# Editing an antibody Fv against an S4 domain protein

The target was an RNA-binding S4 domain-containing protein from Alphaproteobacteria.

Target sequence: MRIDRYLHCIRLIKSRTQAQALIEEGRTRIDGKRVEKVSEPVRVGSTIALPLRGEVRVLRVLALPTRRGPAPEARACYEELPESRPVDGTERPQ

Starting Fv, numbered sequentially along each chain: VH: EVQLVQSGAEVKKPGSSVKVSCKASGGTFNRYGISWVRQAPGQGLEWMGGINLIYGTTNYAQKFQGRVTITADESTSTAYMELSSLRSEDTAVYYCARTVISSGFTPSRVDSWGQGTLVTVSS VL: NFMLTQPHSVSESPGKTVTISCTRSSGSTGVFNVYWYQQRPGSAPTTVIYRMNERASGVPDRFSGSIDSSSNSASLTISGLKTEDEADYYCQSIDYSRDTWVFGGGTKLTVL

Predicted starting complex, target first:
Amino acid sequence: MRIDRYLHCIRLIKSRTQAQALIEEGRTRIDGKRVEKVSEPVRVGSTIALPLRGEVRVLRVLALPTRRGPAPEARACYEELPESRPVDGTERPQ
Amino acid sequence: EVQLVQSGAEVKKPGSSVKVSCKASGGTFNRYGISWVRQAPGQGLEWMGGINLIYGTTNYAQKFQGRVTITADESTSTAYMELSSLRSEDTAVYYCARTVISSGFTPSRVDSWGQGTLVTVSS
Amino acid sequence: NFMLTQPHSVSESPGKTVTISCTRSSGSTGVFNVYWYQQRPGSAPTTVIYRMNERASGVPDRFSGSIDSSSNSASLTISGLKTEDEADYYCQSIDYSRDTWVFGGGTKLTVL
Repeated sequence: MRIDRYLHCIRLIKSRTQAQALIEEGRTRIDGKRVEKVSEPVRVGSTIALPLRGEVRVLRVLALPTRRGPAPEARACYEELPESRPVDGTERPQ
Repeated sequence: EVQLVQSGAEVKKPGSSVKVSCKASGGTFNRYGISWVRQAPGQGLEWMGGINLIYGTTNYAQKFQGRVTITADESTSTAYMELSSLRSEDTAVYYCARTVISSGFTPSRVDSWGQGTLVTVSS
Repeated sequence: NFMLTQPHSVSESPGKTVTISCTRSSGSTGVFNVYWYQQRPGSAPTTVIYRMNERASGVPDRFSGSIDSSSNSASLTISGLKTEDEADYYCQSIDYSRDTWVFGGGTKLTVL
């Protein structure tokens, strides 16, 4: 599933146009890798890091929605990780 | 690695209240949730409610609505569960659990459990 | 709201494989996220599986989970059974419409 559609369908971003603009800023990551294309695939079990409203949000993909449904349907599709979670196992690379 | 340490066992009379504490140590407190789960002797696990420490919101199981109050004190990294109007059926081990927060304010998976607090309600 | 149903007990011999079921009430819809907990006698629960097949830290790979959304069911599978696996096992899911937890009734695993 395309990341721009995923972010819209889970109700994190209000429109696909806004999702595309966010991704094009170049600060979104899937599994630690920078997302270069708005069409980058998202899979169940992926971790997405994205800047939203002055914060970095880190999500784990639990399911891929087939539509932008009501809020409870969207909430079942992802899990939000604690902001302080360690994604950086390389901050001491020596 | 967070450690959750609960207050000691209590013996209570019917009609009274109990307040169980759950102190988090060795970890971050205010970016998680705390759920309370009880277990009567020989019975299964029963969710009572929880607090989302990011937003300060609480949610309770319908069975306990009106009798349970869950609070937290960030300065001491301690969560509390108070159960009022105790009955003999409330005799149970009460567990606190640290949870990852789901997007809907619901505590989701547990990453740490407290040791449990036995509350005995007897006449 | 929905309920989760587990068998009351299961048993199997050491070295064999056991499967513990967890069934969500019929007519339930939406994503079925299931978590599994182990509780040894006299101890607090511990987390075993985060949904599908994501094991908690320190859990052996002989523990696995699966979800079949079309049948509203999930399973915990334990291969290569050891006597230390004798415990109560609980499934848990989330009612996202009410923001509540739902526990299954628990399953006592006996290793004979």

Every structure and outcome here comes from a prediction of the interface, and no affinity was measured.

Design 1. VL E54W, in CDR-L2, reduced predicted binding relative to the start. The edit exchanged a negative charge for a large aromatic ring. Neither version could be placed reliably on the target, so contacts could not explain the result.

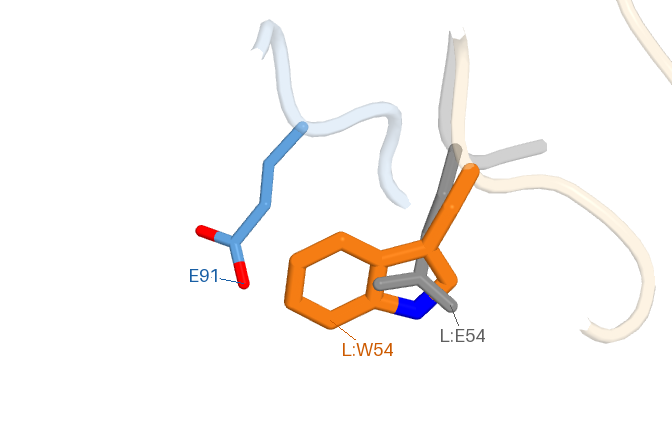
VL E54W near target E91, with the old binder laid onto the new pose, the old side chain in gray, the new one in orange and the target in blue. Here and below, any dashes link polar atoms that lie close in one sampled model; the text follows the consensus of the predictions, so the two can differ.

Design 2. VL Y96L, in CDR-L3, was predicted to bind worse than the start. Leucine kept the position hydrophobic but gave up the ring and hydroxyl of tyrosine. With the binding mode still uncertain, it was unclear whether either loss mattered.

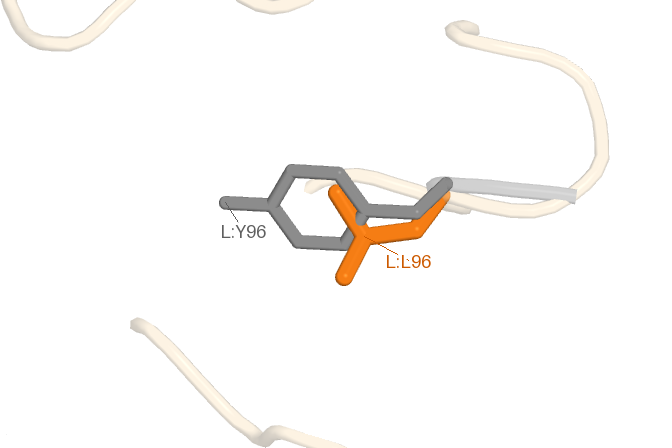
VL Y96L, with the old binder laid onto the new pose and no target residue near enough to draw.

Design 3. With VL N33M, in CDR-L1, predicted binding was reduced. A short polar amide became a longer, flexible, nonpolar side chain, and the model again offered no dependable contacts to interpret.

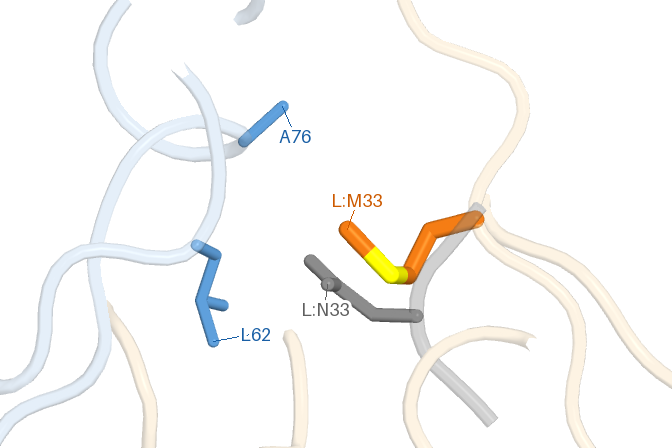
VL N33M with target L62 and A76.

Design 4. VH S103F/VL Y96I was predicted to bind worse. It added an aromatic ring to CDR-H3 and removed one from CDR-L3. The complex remained unresolved, and the effects of the two edits could not be separated.

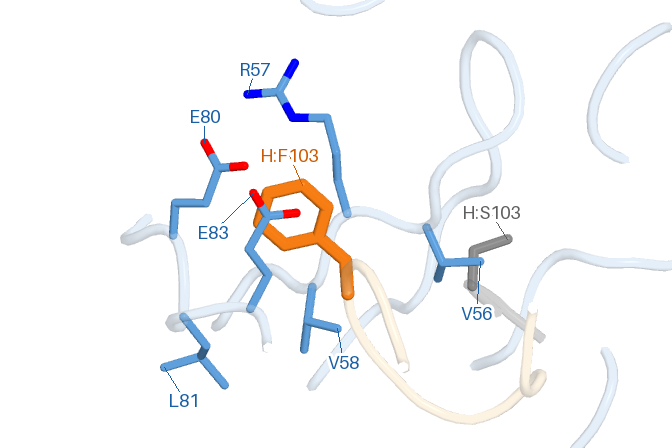
VH S103F near target V56, R57, V58, E80, L81 and E83, with the old binder laid onto the new pose.

Design 5. VL N33P/I94T reduced predicted binding. Proline restricts the backbone, and threonine is smaller and more polar than isoleucine, but without a reliable pose neither change could be singled out as the cause.

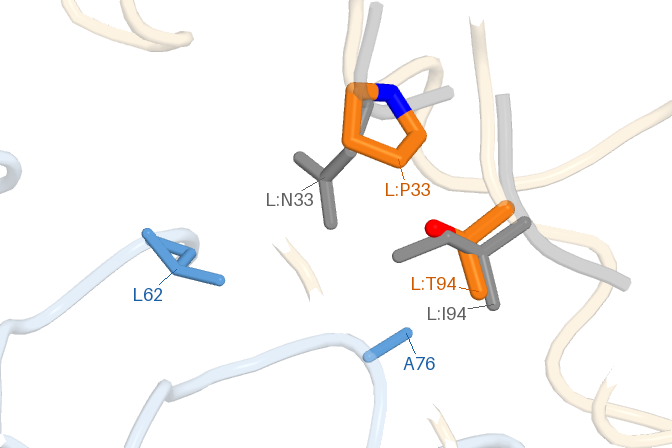
VL N33P/I94T with target L62 and A76.

Design 6. VL N33F was predicted to bind worse, leaving the start as the running best. An aromatic ring in place of the amide, like methionine before it, failed to give the Fv a well-defined position on the target.

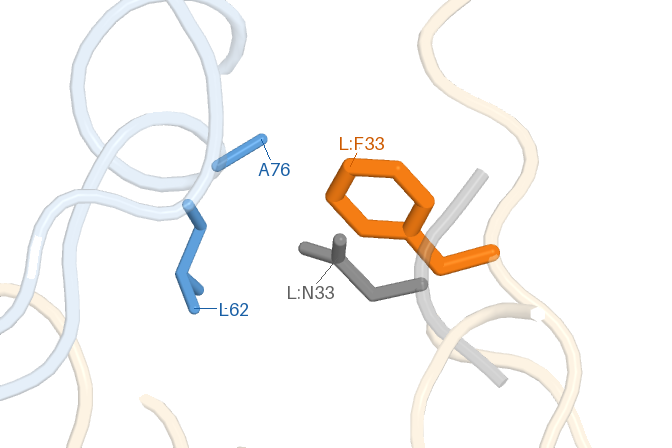
VL N33F with target L62 and A76.

Design 7. VH V100P, in CDR-H3, improved predicted binding and became the running best. Where the valine version had no trustworthy pose, this one did, with VH P100 resting against target P82. Two proline rings can form a compact nonpolar contact, and the more constrained backbone may also have held CDR-H3 in a suitable shape.

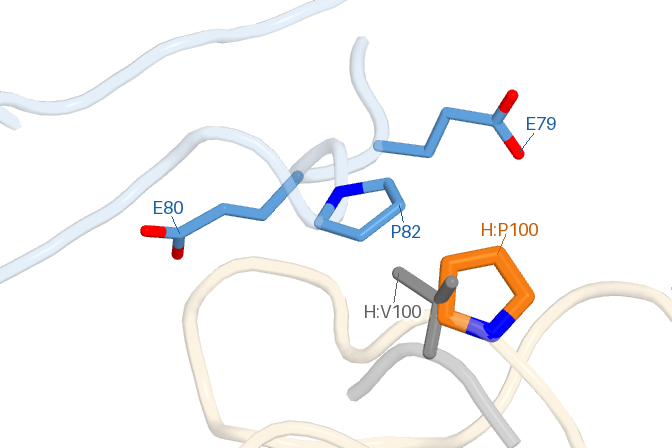
VH V100P with target E79, E80 and P82.

Design 8. Adding VH I54R, in CDR-H2, improved predicted binding, and the edit was carried forward. The isoleucine had only grazed target R92. In a shifted pose, the arginine formed a salt bridge with target E55. The gain probably came from replacing a little-used hydrophobic group with a long, positive side chain that could reach the acid.

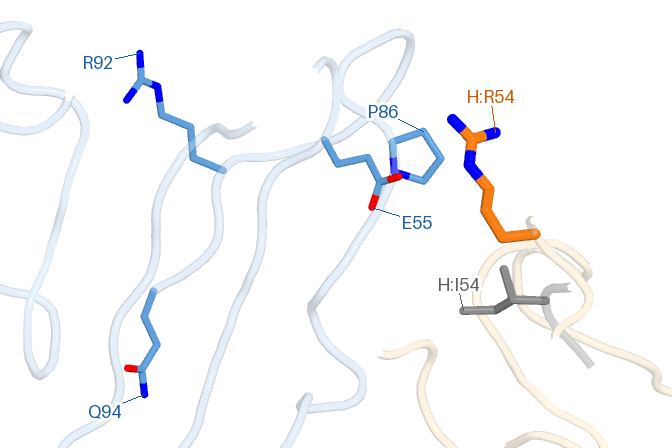
VH I54R with target E55, P86, R92 and Q94.

Design 9. VL N33D was predicted to bind far worse than the running best. In that design, VL N33 made a hydrogen bond to the backbone of target A76; with aspartate, the Fv no longer had a reliable pose. Aspartate is about the same size as asparagine, but it is charged and lacks the amide's hydrogen-bond donor. A need for that donor would also fit the earlier results with methionine, proline and phenylalanine.

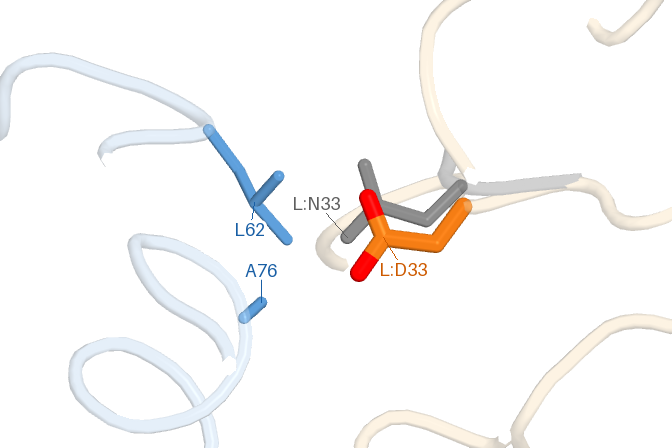
VL N33D near target L62 and A76, with the variant laid onto the earlier design's pose.

Design 10. VH R31W/P100F left predicted binding essentially unchanged and was not kept. In CDR-H1, VH R31 had only brushed target E83, whereas the tryptophan lay against target P82. VH P100 had contacted target E80, L81 and P82, and phenylalanine retained L81 and P82. As the pose moved, target E80 gained a salt bridge with VH R54 and a backbone-to-backbone hydrogen bond with VH I101, while VL Y35 lost its hydrogen bond to target E79. The gains and losses may have cancelled out.

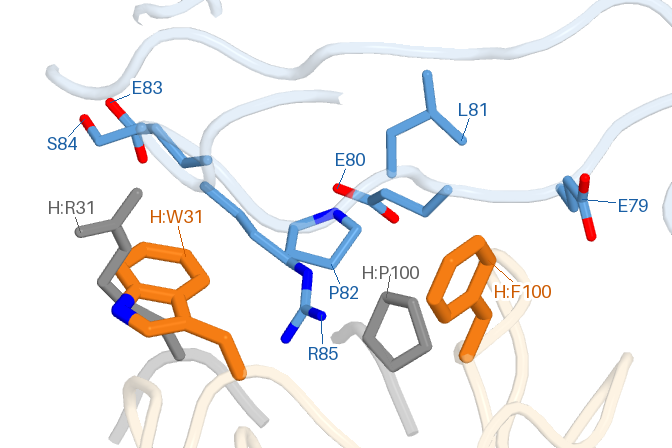
VH R31W/P100F with the target stretch from E79 to R85.

Design 11. For VH R31H/VL Y35K, predicted binding was reduced. Histidine made the same glancing contact with target E83 as arginine. In CDR-L1, lysine replaced the tyrosine's hydrogen bond to target E79 with a salt bridge, but the pose shifted and VL N33 lost its bond to the target A76 backbone. The new charge pair apparently did not make up for that disturbance, though neither edit was tested alone.

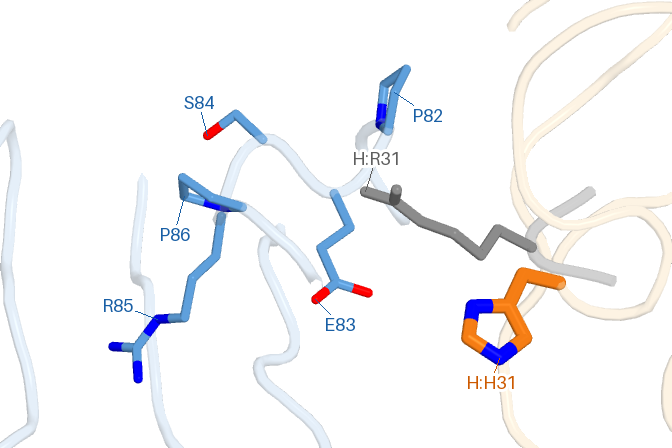
VH R31H with the target stretch from P82 to P86.

Design 12. VH S103V/R109M, both in CDR-H3, was predicted to bind worse. VH S103 had hydrogen-bonded to target Y78, while valine only skimmed target R57 and R75. VH R109 had lain against target E79 and L81 and formed a salt bridge with E79, which methionine scarcely reached. The design removed a close approach of like charges at target R60 and brought VH S108 against target E79, but the lost polar bonds probably counted for more.

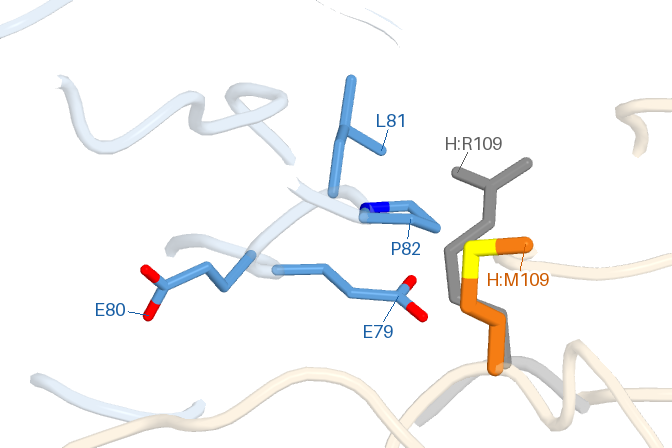
VH R109M with target E79, E80, L81 and P82.

Design 13. VH R31W/VL R51V was predicted to bind far better and became the running best. The pose shifted, and tryptophan replaced a marginal contact at target E83 with packing across target E55, R85 and P86. In CDR-L2, valine kept the arginine's contact with target L62 without putting a positive charge beside target R60. VH R109 lost its packing against target E79. Broader packing and less repulsion were both plausible contributors, but neither edit was isolated, and VH R31W had brought no net gain when paired with VH P100F.

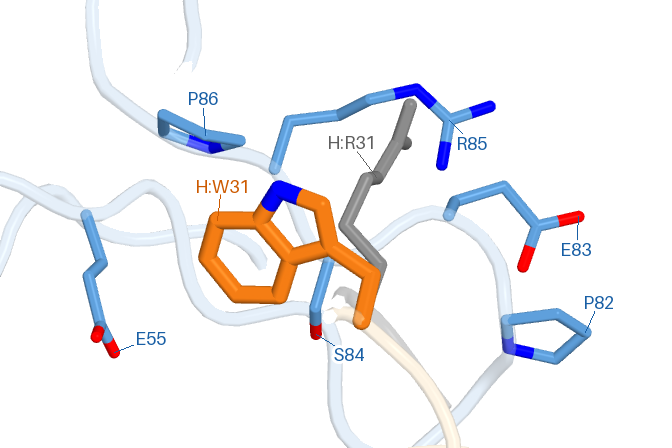
VH R31W with target E55 and the stretch from P82 to P86.

Design 14. VH R54E/F105Q reduced predicted binding. Reversing the charge turned the salt bridge with target E55 into a close encounter between two acids. In CDR-H3, phenylalanine had rested against target R75, whereas glutamine found no lasting contact. VH W31 also came away from target E55, and VH P100 from target E80 and L81. Either edit could have driven the decline.

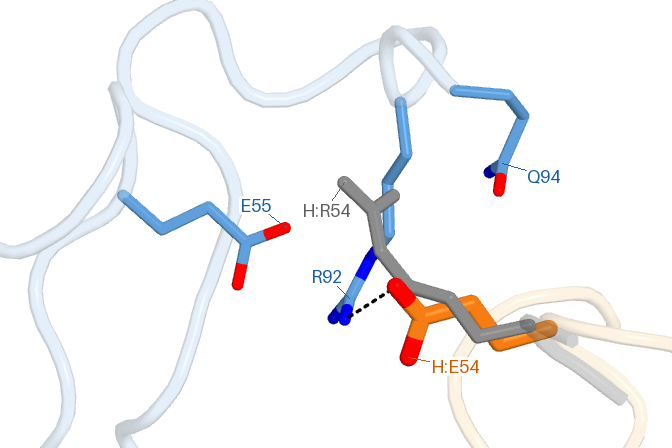
VH R54E with target E55, R92 and Q94.

Design 15. With VL Y35D, predicted binding was greatly reduced. The hydrogen bond to target E79 disappeared, and aspartate, probably too short and of the same charge as that glutamate, made no stable contact. Target A76 also lost both its packing with VL V31 and its backbone bond with VL N33. That bond had broken in the lysine design too, suggesting that tyrosine helped seat CDR-L1.

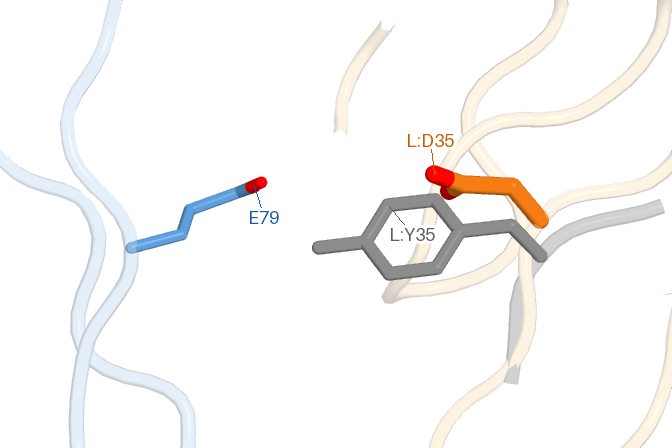
VL Y35D with target E79.

The best design overall was design 13, which carried VH R31W/I54R/V100P and VL R51V. It had a confidently modelled interface and was predicted to bind far better than the start.

Final sequence: VH: EVQLVQSGAEVKKPGSSVKVSCKASGGTFNWYGISWVRQAPGQGLEWMGGINLRYGTTNYAQKFQGRVTITADESTSTAYMELSSLRSEDTAVYYCARTPISSGFTPSRVDSWGQGTLVTVSS VL: NFMLTQPHSVSESPGKTVTISCTRSSGSTGVFNVYWYQQRPGSAPTTVIYVMNERASGVPDRFSGSIDSSSNSASLTISGLKTEDEADYYCQSIDYSRDTWVFGGGTKLTVL

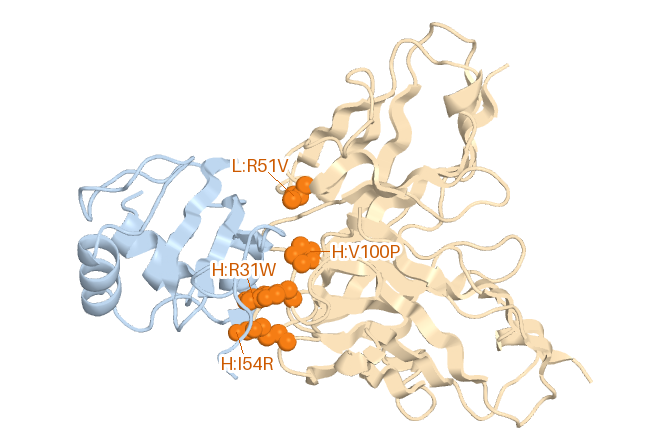
The final complex, with the target in pale blue, the binder in pale orange and the side chains that differ from the start as orange spheres.

On VH, the predictions favored positive side chains facing the target's acids: R54 paired with target E55, and R109 with target E79. VH Y55 added a hydrogen bond to target E55. Rings supplied much of the packing, with VH W31 against target E55, R85 and P86, VH P100 along target E80 to P82, and VH F105 on target R75.

On VL, they favored neutral hydrogen-bonding side chains in CDR-L1, namely N33 for the target A76 backbone and Y35 for target E79. Hydrophobic and aromatic contacts accompanied these: VL V31 on target A63 and A76, VL V51 on target L62, VL M52 on target V44 and L62, and VL Y96 on target P72, R75 and A76. VL E54 formed a salt bridge with target R60, despite lying near target E79.

Above all, the predictions argued against aspartate at VL 33 or 35. Nonpolar replacements for VL N33 or E54 and aliphatic ones for VL Y96 also fared poorly, though before any pose was clear. The paired edits suggested avoiding an acid beside target E55, a positive charge at VL 51, and the joint loss of the polar side chains at VH 103 and 109.